# Interface edits in a minibinder against a DUF3606 domain-containing protein

The target is a DUF3606 domain-containing protein from Burkholderiales, and the sequence used may be one domain of it. Its binding site spans helices and neighbouring loops, with exposed leucines flanked by acidic and basic side chains.

Target sequence: MTQPRPGSEPSSRPALIDPYDEGDMRHWAEKLSVTVEQLREAVAQAGPRPEQVGEYLLRMRADDHRVP

Starting minibinder, 85 residues: SPPGMSPARRQRYHDAKMVVALRALRRNRGLVRRAGVSEDDFFSALLDAIQEALRIAAERGLSLEEAIRLFRRRAEELRRAVAAQ

A model of the two together, with the target as the first chain:
Amino acid sequence: MTQPRPGSEPSSRPALIDPYDEGDMRHWAEKLSVTVEQLREAVAQAGPRPEQVGEYLLRMRADDHRVP
Amino acid sequence: SPPGMSPARRQRYHDAKMVVALRALRRNRGLVRRAGVSEDDFFSALLDAIQEALRIAAERGLSLEEAIRLFRRRAEELRRAVAAQ
Repeated sequence: MTQPRPGSEPSSRPALIDPYDEGDMRHWAEKLSVTVEQLREAVAQAGPRPEQVGEYLLRMRADDHRVP
Repeated sequence: SPPGMSPARRQRYHDAKMVVALRALRRNRGLVRRAGVSEDDFFSALLDAIQEALRIAAERGLSLEEAIRLFRRRAEELRRAVAAQ
């Protein structure tokens, strides 16, 4: 059962990374220049928002650069 | 097929792309929200613009600095399109 929309018509909606949609994962992995496996981990840790995923990836790499 | 770039250099290259895109999104977030344009769509367009600029630069042997200039030109076009909403 679907609910009819209210009288508001702003059409923009947040586009979130869907970790269960293989096409969406490949699409975002390509855009973010990471592997699908790296993206899956980033979404699991930082949530599905592309900005938050991007910040997570940068933060994790900055910390890792001190490793032996 | 070797990548032609060390893993550490490749990582810094990708990190730079991400920093540029995130800064551009943040700089324009208020405009994007006021226009009712999806922030995610705008971020996606910025990533596409960076990828295209880097592809052109690789084809033509341009520097990273020149690639950033190509990106900034496209980003300004995107900003103007949002502002016209």

All structures and binding effects here are computed rather than measured, and may be mistaken. In the starting model, binder helix 1 covers target Leu32, Gly54 and Leu58 and forms salt bridges with target Glu51, Glu55 and Arg61. Helix 2 lies against target Ala15, Lys31, Pro50 and Glu51. Every edit is made in the binder, and each variant is compared with the running best, initially the starting design.

## Helix 2 at target Lys31 and the charged contacts of helix 1

The first variant combines glutamine 11 to arginine with serine 44 to aspartate. Gln11 rests against target Arg61, and Ser44 hydrogen-bonds with target Lys31. The variant is predicted to bind worse and is dropped. It has no reliable pose from which to read new contacts. Repulsion between Arg11 and target Arg61 is plausible, as is disruption of the serine's bonds.

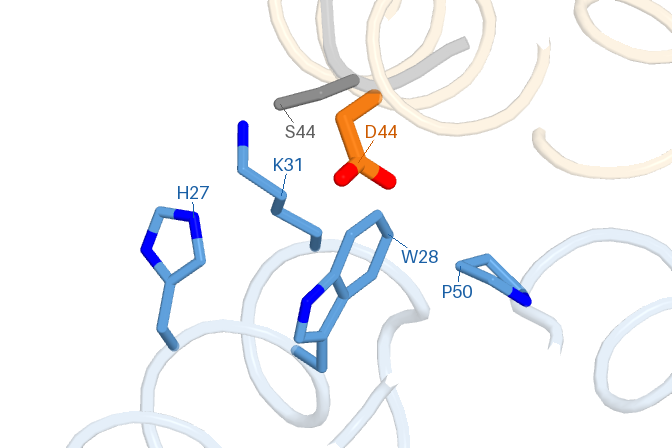
Serine 44 (gray) to aspartate (orange), laid onto the earlier pose, with target His27, Trp28, Lys31 and Pro50 in blue. Here and below, any dashes link polar atoms that lie close in one sampled model; the text counts only contacts that most of the models share.

Aspartate 41 to lysine is paired with serine 44 to glutamine. Asp41 only grazes target Ala15, while Ser44 bonds with target Lys31. The prediction marks this as probably a worse binder, and its placement is uncertain. Glutamine may be too long to reproduce the serine's bonds, although the charge reversal could also contribute.

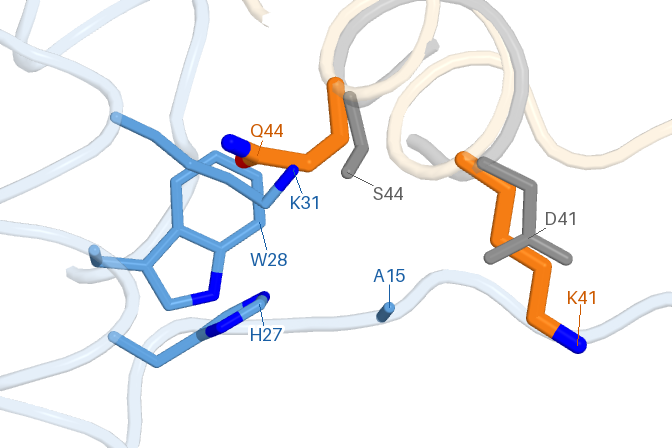
Serine 44 to glutamine and aspartate 41 to lysine, overlaid on the earlier pose near target Ala15, Trp28 and Lys31.

Arginine 29 to valine replaces the salt-bridge partner of target Glu51. Following this edit, the complex is predicted to be less stable, and no clear binding mode emerges. Valine has neither the charge nor the reach of arginine, which suggests that the ion pair matters.

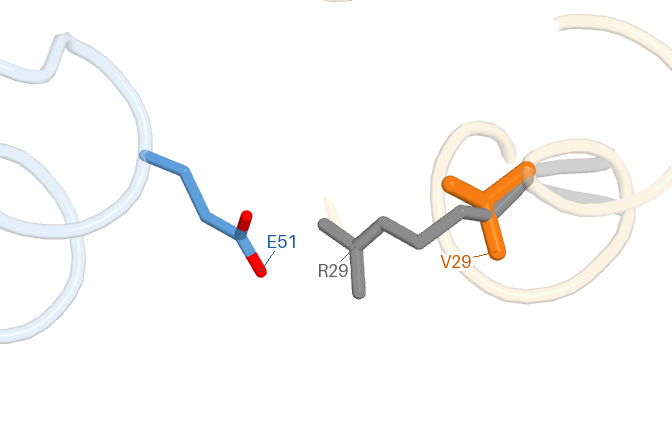
Arginine 29 to valine, set on the earlier pose beside target Glu51.

Arginine 27 to glutamate accompanies serine 44 to aspartate. Arg27 has no lasting target contact, whereas Ser44 engages target Lys31. With these edits, predicted affinity falls and the new contacts are unresolved. Aspartate 44 is the suspect shared with the first variant, despite a charge that complements lysine, but neither variant isolates it.

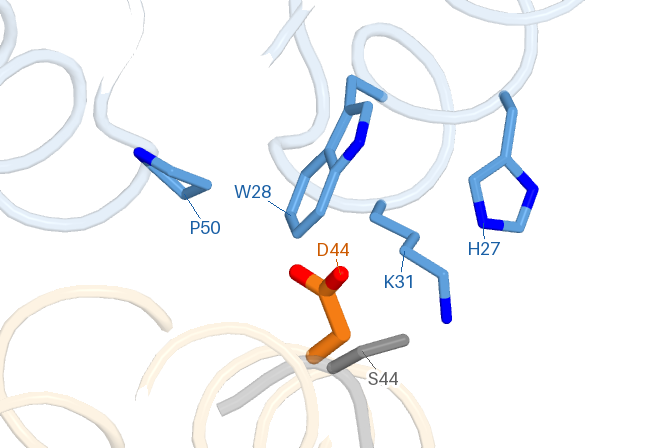
Serine 44 to aspartate, superposed on the earlier pose with target His27, Trp28, Lys31 and Pro50.

Aspartate 15 to glutamate lengthens the side chain that pairs with target Arg61. This variant is expected to bind worse and is set aside. It cannot be placed with confidence. Because the charge is unchanged, the salt bridge may depend on the shorter acid's geometry.

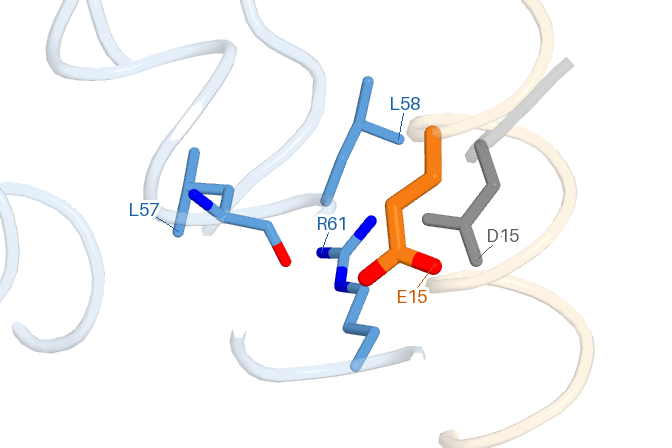
Aspartate 15 to glutamate, on the earlier pose with target Leu57, Leu58 and Arg61.

Leucine 25 to glutamate alters a residue lying against target Glu51. The computed verdict is probably a worse binder, with no dependable pose. The edit trades nonpolar packing for an acid beside an acid, so lost contact and repulsion are both likely costs.

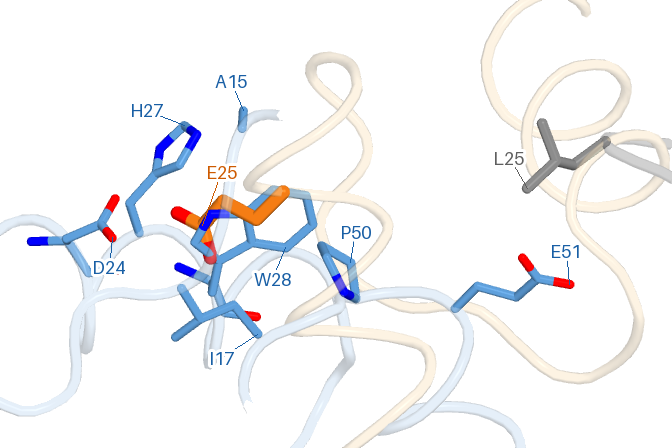
Leucine 25 to glutamate, overlaid on the earlier pose with target residues including Trp28, Pro50 and Glu51.

Arginine 26 to isoleucine comes with glycine 36 to leucine. Arg26 forms a salt bridge with target Glu55, and Gly36, in the binder's loop, brushes target Ser12. Following these edits, the modelled complex is less stable and its arrangement is ill defined. Isoleucine cannot keep the ion pair, and leucine may restrict the loop; either could be responsible.

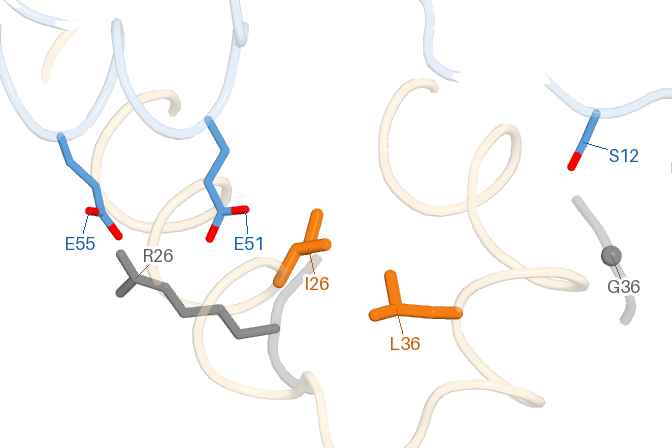
Arginine 26 to isoleucine and glycine 36 to leucine, on the earlier pose with target Ser12, Glu51 and Glu55.

## The packed faces of both helices and their margins

Glutamine 51 to aspartate changes a binder residue in marginal contact with target Glu30. With this edit, computed affinity falls, and no trustworthy contacts can be assigned. A new negative charge near that glutamate may be unfavourable, and aspartate also supports helices poorly.

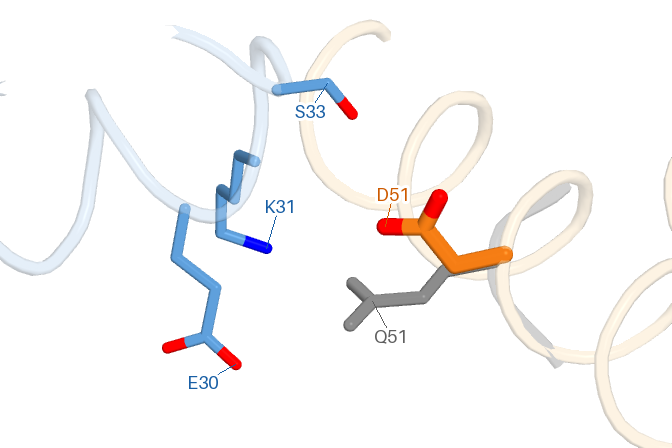
Glutamine 51 to aspartate, set on the earlier pose near target Glu30, Lys31 and Ser33.

Arginine 9 to glutamate is combined with leucine 22 to arginine. Arg9 makes no persistent contact, while Leu22 leans on target Glu55. The variant is predicted to bind worse and is discarded. Its pose is unsettled. Arginine could in principle pair with the glutamate, but leucine's nonpolar packing may be worth more, and an effect from position 9 cannot be excluded.

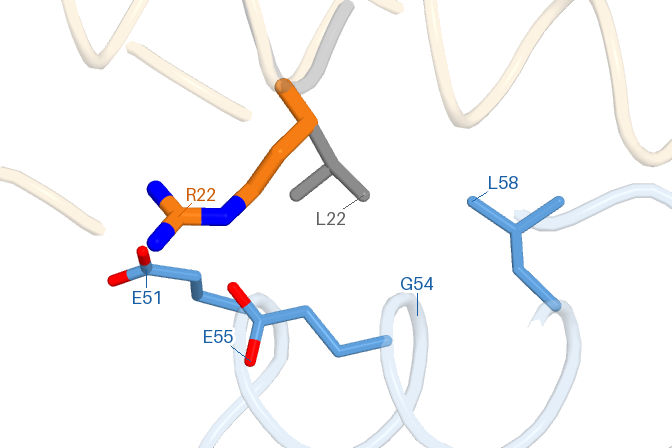
Leucine 22 to arginine, superposed on the earlier pose with target Glu51, Gly54, Glu55 and Leu58.

Methionine 18 to asparagine replaces the side chain covering target Leu32, Gly54 and Leu58. The prediction is of a probably weaker binder, without a well-defined position on the target. A short polar amide seems a poor match for this nonpolar patch.

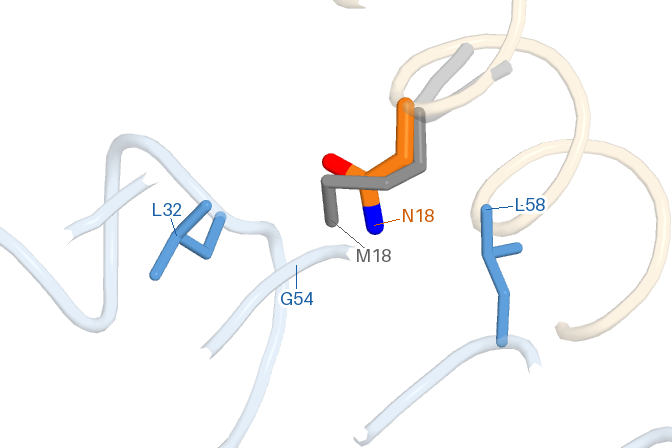
Methionine 18 to asparagine, on the earlier pose with target Leu32, Gly54 and Leu58.

Serine 44 to tryptophan and aspartate 48 to glutamate both alter partners of target Lys31, which hydrogen-bonds with the serine and forms a salt bridge with the aspartate. Following these edits, the complex is expected to be less stable. Its geometry is uncertain, but the bulky ring, the longer acid or both may disturb the fit around the lysine.

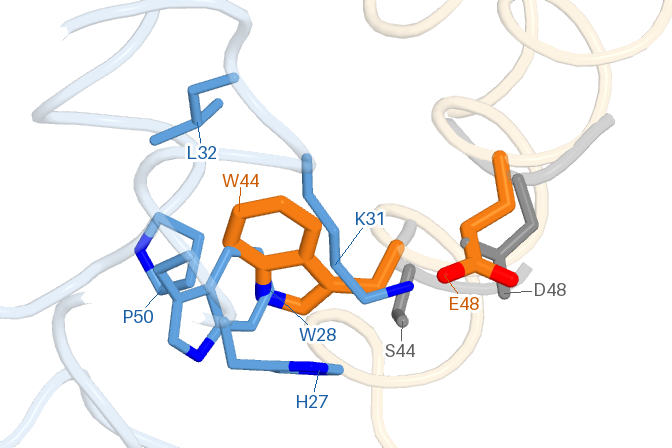
Serine 44 to tryptophan and aspartate 48 to glutamate, overlaid on the earlier pose near target Trp28, Lys31 and Leu32.

Phenylalanine 43 to tyrosine adds a hydroxyl to a ring seated against target Pro50 and Glu51. With this edit, predicted affinity falls, and no convincing pose is found. The hydroxyl may lack either room or a hydrogen-bond partner.

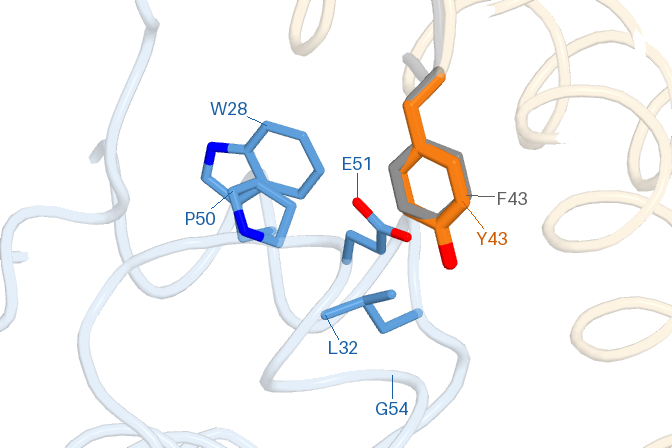
Phenylalanine 43 to tyrosine, set on the earlier pose among target Trp28, Leu32, Pro50, Glu51 and Gly54.

Serine 38 to glutamine is joined by serine 44 to glutamate. Ser38 lightly touches target Ser12, Arg13 and Ala15, and Ser44 bonds with target Lys31. The variant is computed to bind worse and is dropped; its contacts remain undetermined. Every replacement tried at position 44 is larger than serine, hinting at limited space, but each comes with a second edit.

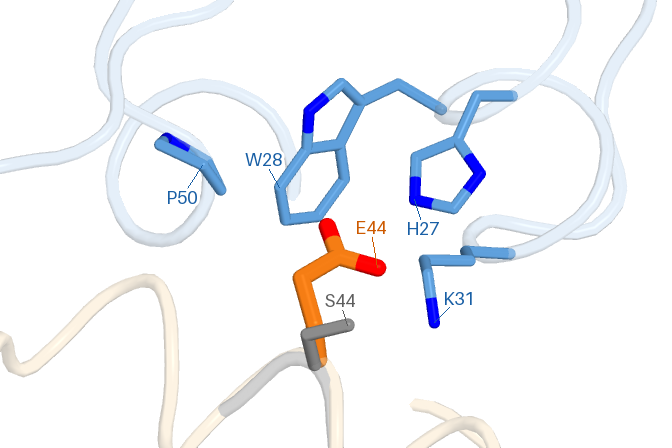
Serine 44 to glutamate, on the earlier pose with target His27, Trp28, Lys31 and Pro50.

Methionine 18 to alanine trims the residue lying over target Leu32, Gly54 and Leu58. The model rates this as probably a worse binder and gives no secure pose. Together with the asparagine result, this suggests that the position needs length as well as nonpolar character.

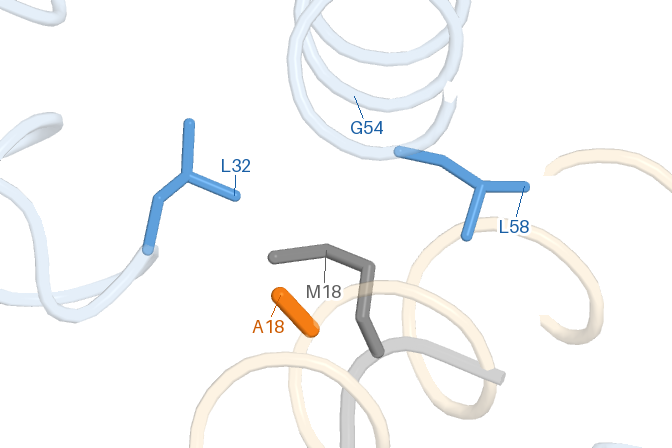
Methionine 18 to alanine, with target Leu32, Gly54 and Leu58.

Leucine 22 to lysine is paired with arginine 29 to lysine. Leu22 contacts target Glu55, and Arg29 pairs with target Glu51. Following these edits, the predicted complex is less stable and the binder's orientation is unclear. Both positions may prefer their original side chains, as earlier variants suggest, although the two effects cannot be separated here.

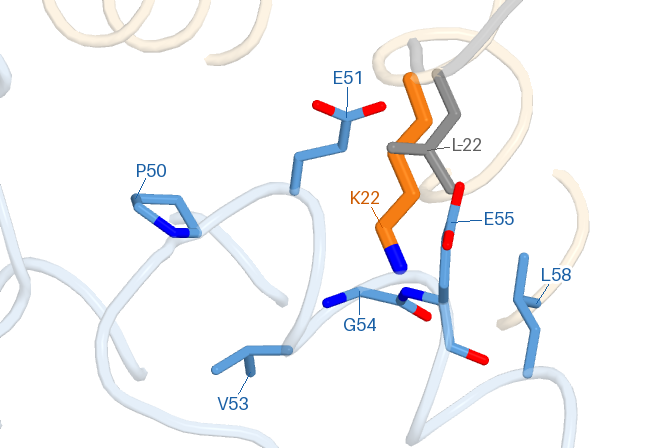
Leucine 22 to lysine, superposed on the earlier pose near target Glu51, Gly54, Glu55 and Leu58.

## Contacts at target Ser33, the N-terminal loop and Glu51

Histidine 14 to asparagine accompanies aspartate 41 to alanine. His14 rests on target Ser33, and Asp41 skims target Ala15. With these edits, predicted affinity rises, and both are carried forward in the new running best.

Asn14 keeps the contact with target Ser33 and adds a hydrogen bond to it, while Ala41 only brushes target Pro10, Ser11, Arg13 and Ala15. Nearby, binder Val37 and Phe42 now meet target Pro10, and binder Ser38 makes a backbone-to-backbone hydrogen bond with target Ser11. Binder Met18 loses its contact with target Gly54. The small, neutral alanine may let the target's N-terminal loop settle against the binder, but neither edit can be credited alone.

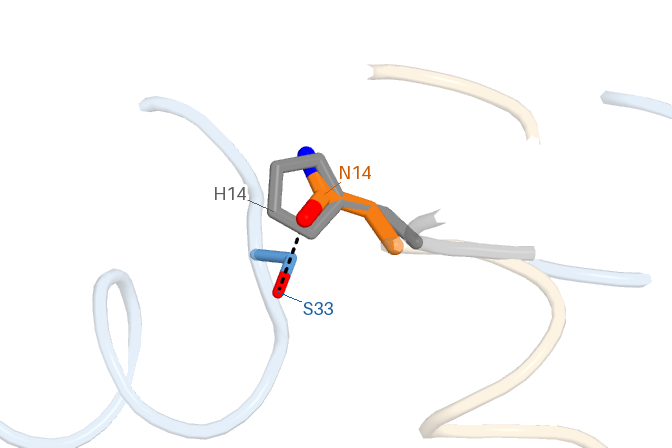
Histidine 14 to asparagine beside target Ser33, with the old binder laid onto the new pose.

Serine 38 to aspartate changes the loop residue that now bonds with the backbone of target Ser11 and lies against target Ser12. The variant is predicted to bind far better and is kept as the running best.

Asp38 retains both contacts, extends its packing to target Arg13 and Pro14, and hydrogen-bonds to the backbone of target Ala15. Binder Met18 regains target Gly54, and binder Asp40 bonds to the backbone of target Glu51, while binder Lys17 loses a bond to the backbone of target Lys31. A carboxylate is a good acceptor for backbone amides, so Asp38 probably anchors the target's loop. It may also stabilise the start of binder helix 2.

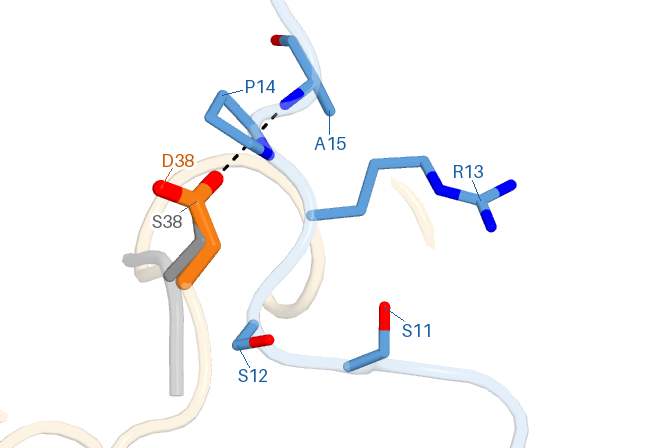
Serine 38 to aspartate, with target Ser11, Ser12, Arg13, Pro14 and Ala15.

Leucine 25 to valine shortens a side chain resting on target Glu51. The prediction marks this as probably a far worse binder, and the edit is not kept. Val25 holds no consistent target contact and the pose shifts. Binder Asn14 no longer packs against target Ser33, binder Lys17 loses its hydrogen bond to that serine, and binder Phe42 leaves target Pro10. Taken with the glutamate variant, this suggests that leucine's nonpolar reach helps position the whole binder.

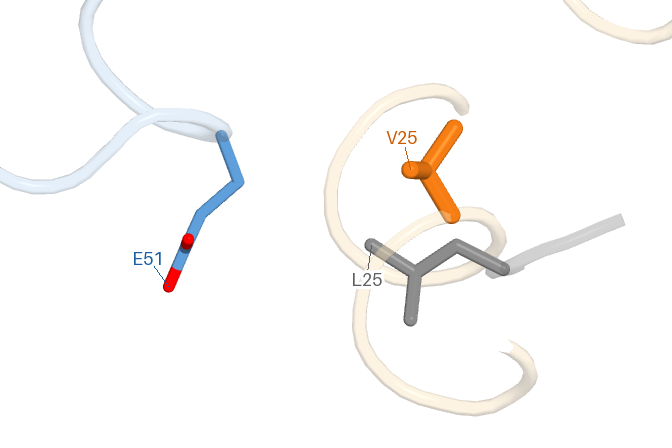
Leucine 25 to valine, with target Glu51.

## The interface as a whole

The best design overall carries histidine 14 to asparagine, serine 38 to aspartate and aspartate 41 to alanine. It is predicted to bind far better than the starting design, and its interface is modelled with confidence.

Final sequence: SPPGMSPARRQRYNDAKMVVALRALRRNRGLVRRAGVDEDAFFSALLDAIQEALRIAAERGLSLEEAIRLFRRRAEELRRAVAAQ

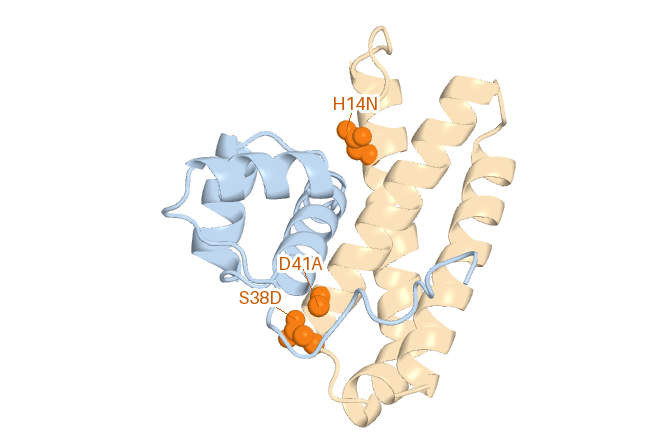
The whole final complex, with the target pale blue, the binder pale orange and side chains that differ from the start as orange spheres.

On binder helix 1, the predictions favour a nonpolar strip flanked by complementary charges. Met18 supplies a long side chain for target Gly54, Leu57 and Leu58, Val19 also covers target Leu58, and Leu22 and Leu25 lie against the target's glutamates. Binder Asp15, Arg26 and Arg29 pair with target Arg61, Glu55 and Glu51, respectively, and the polar Asn14 and Lys17 meet target Ser33.

In the binder's loop and helix 2, they favour aspartate at position 38 to bond with the target's backbone, the clearest gain from a single edit. Nonpolar Val37, Ala41 and Phe42 gather around target Pro10, and acidic Glu39 and Asp40 pair with target Arg49. Binder Phe43 covers target Leu32, Pro50 and Glu51, while a small Ser44, Leu47 and Asp48 hold target Lys31.

The predictions disfavour shorter or polar residues at binder positions 18 and 25, loss of arginine at 29, and aspartate at 51. Even the conservative choices of glutamate at 15 and tyrosine at 43 are expected to weaken binding. Larger residues at 44, basic residues at 22 and loss of arginine at 26 also appear unfavourable, although that evidence comes only from paired edits.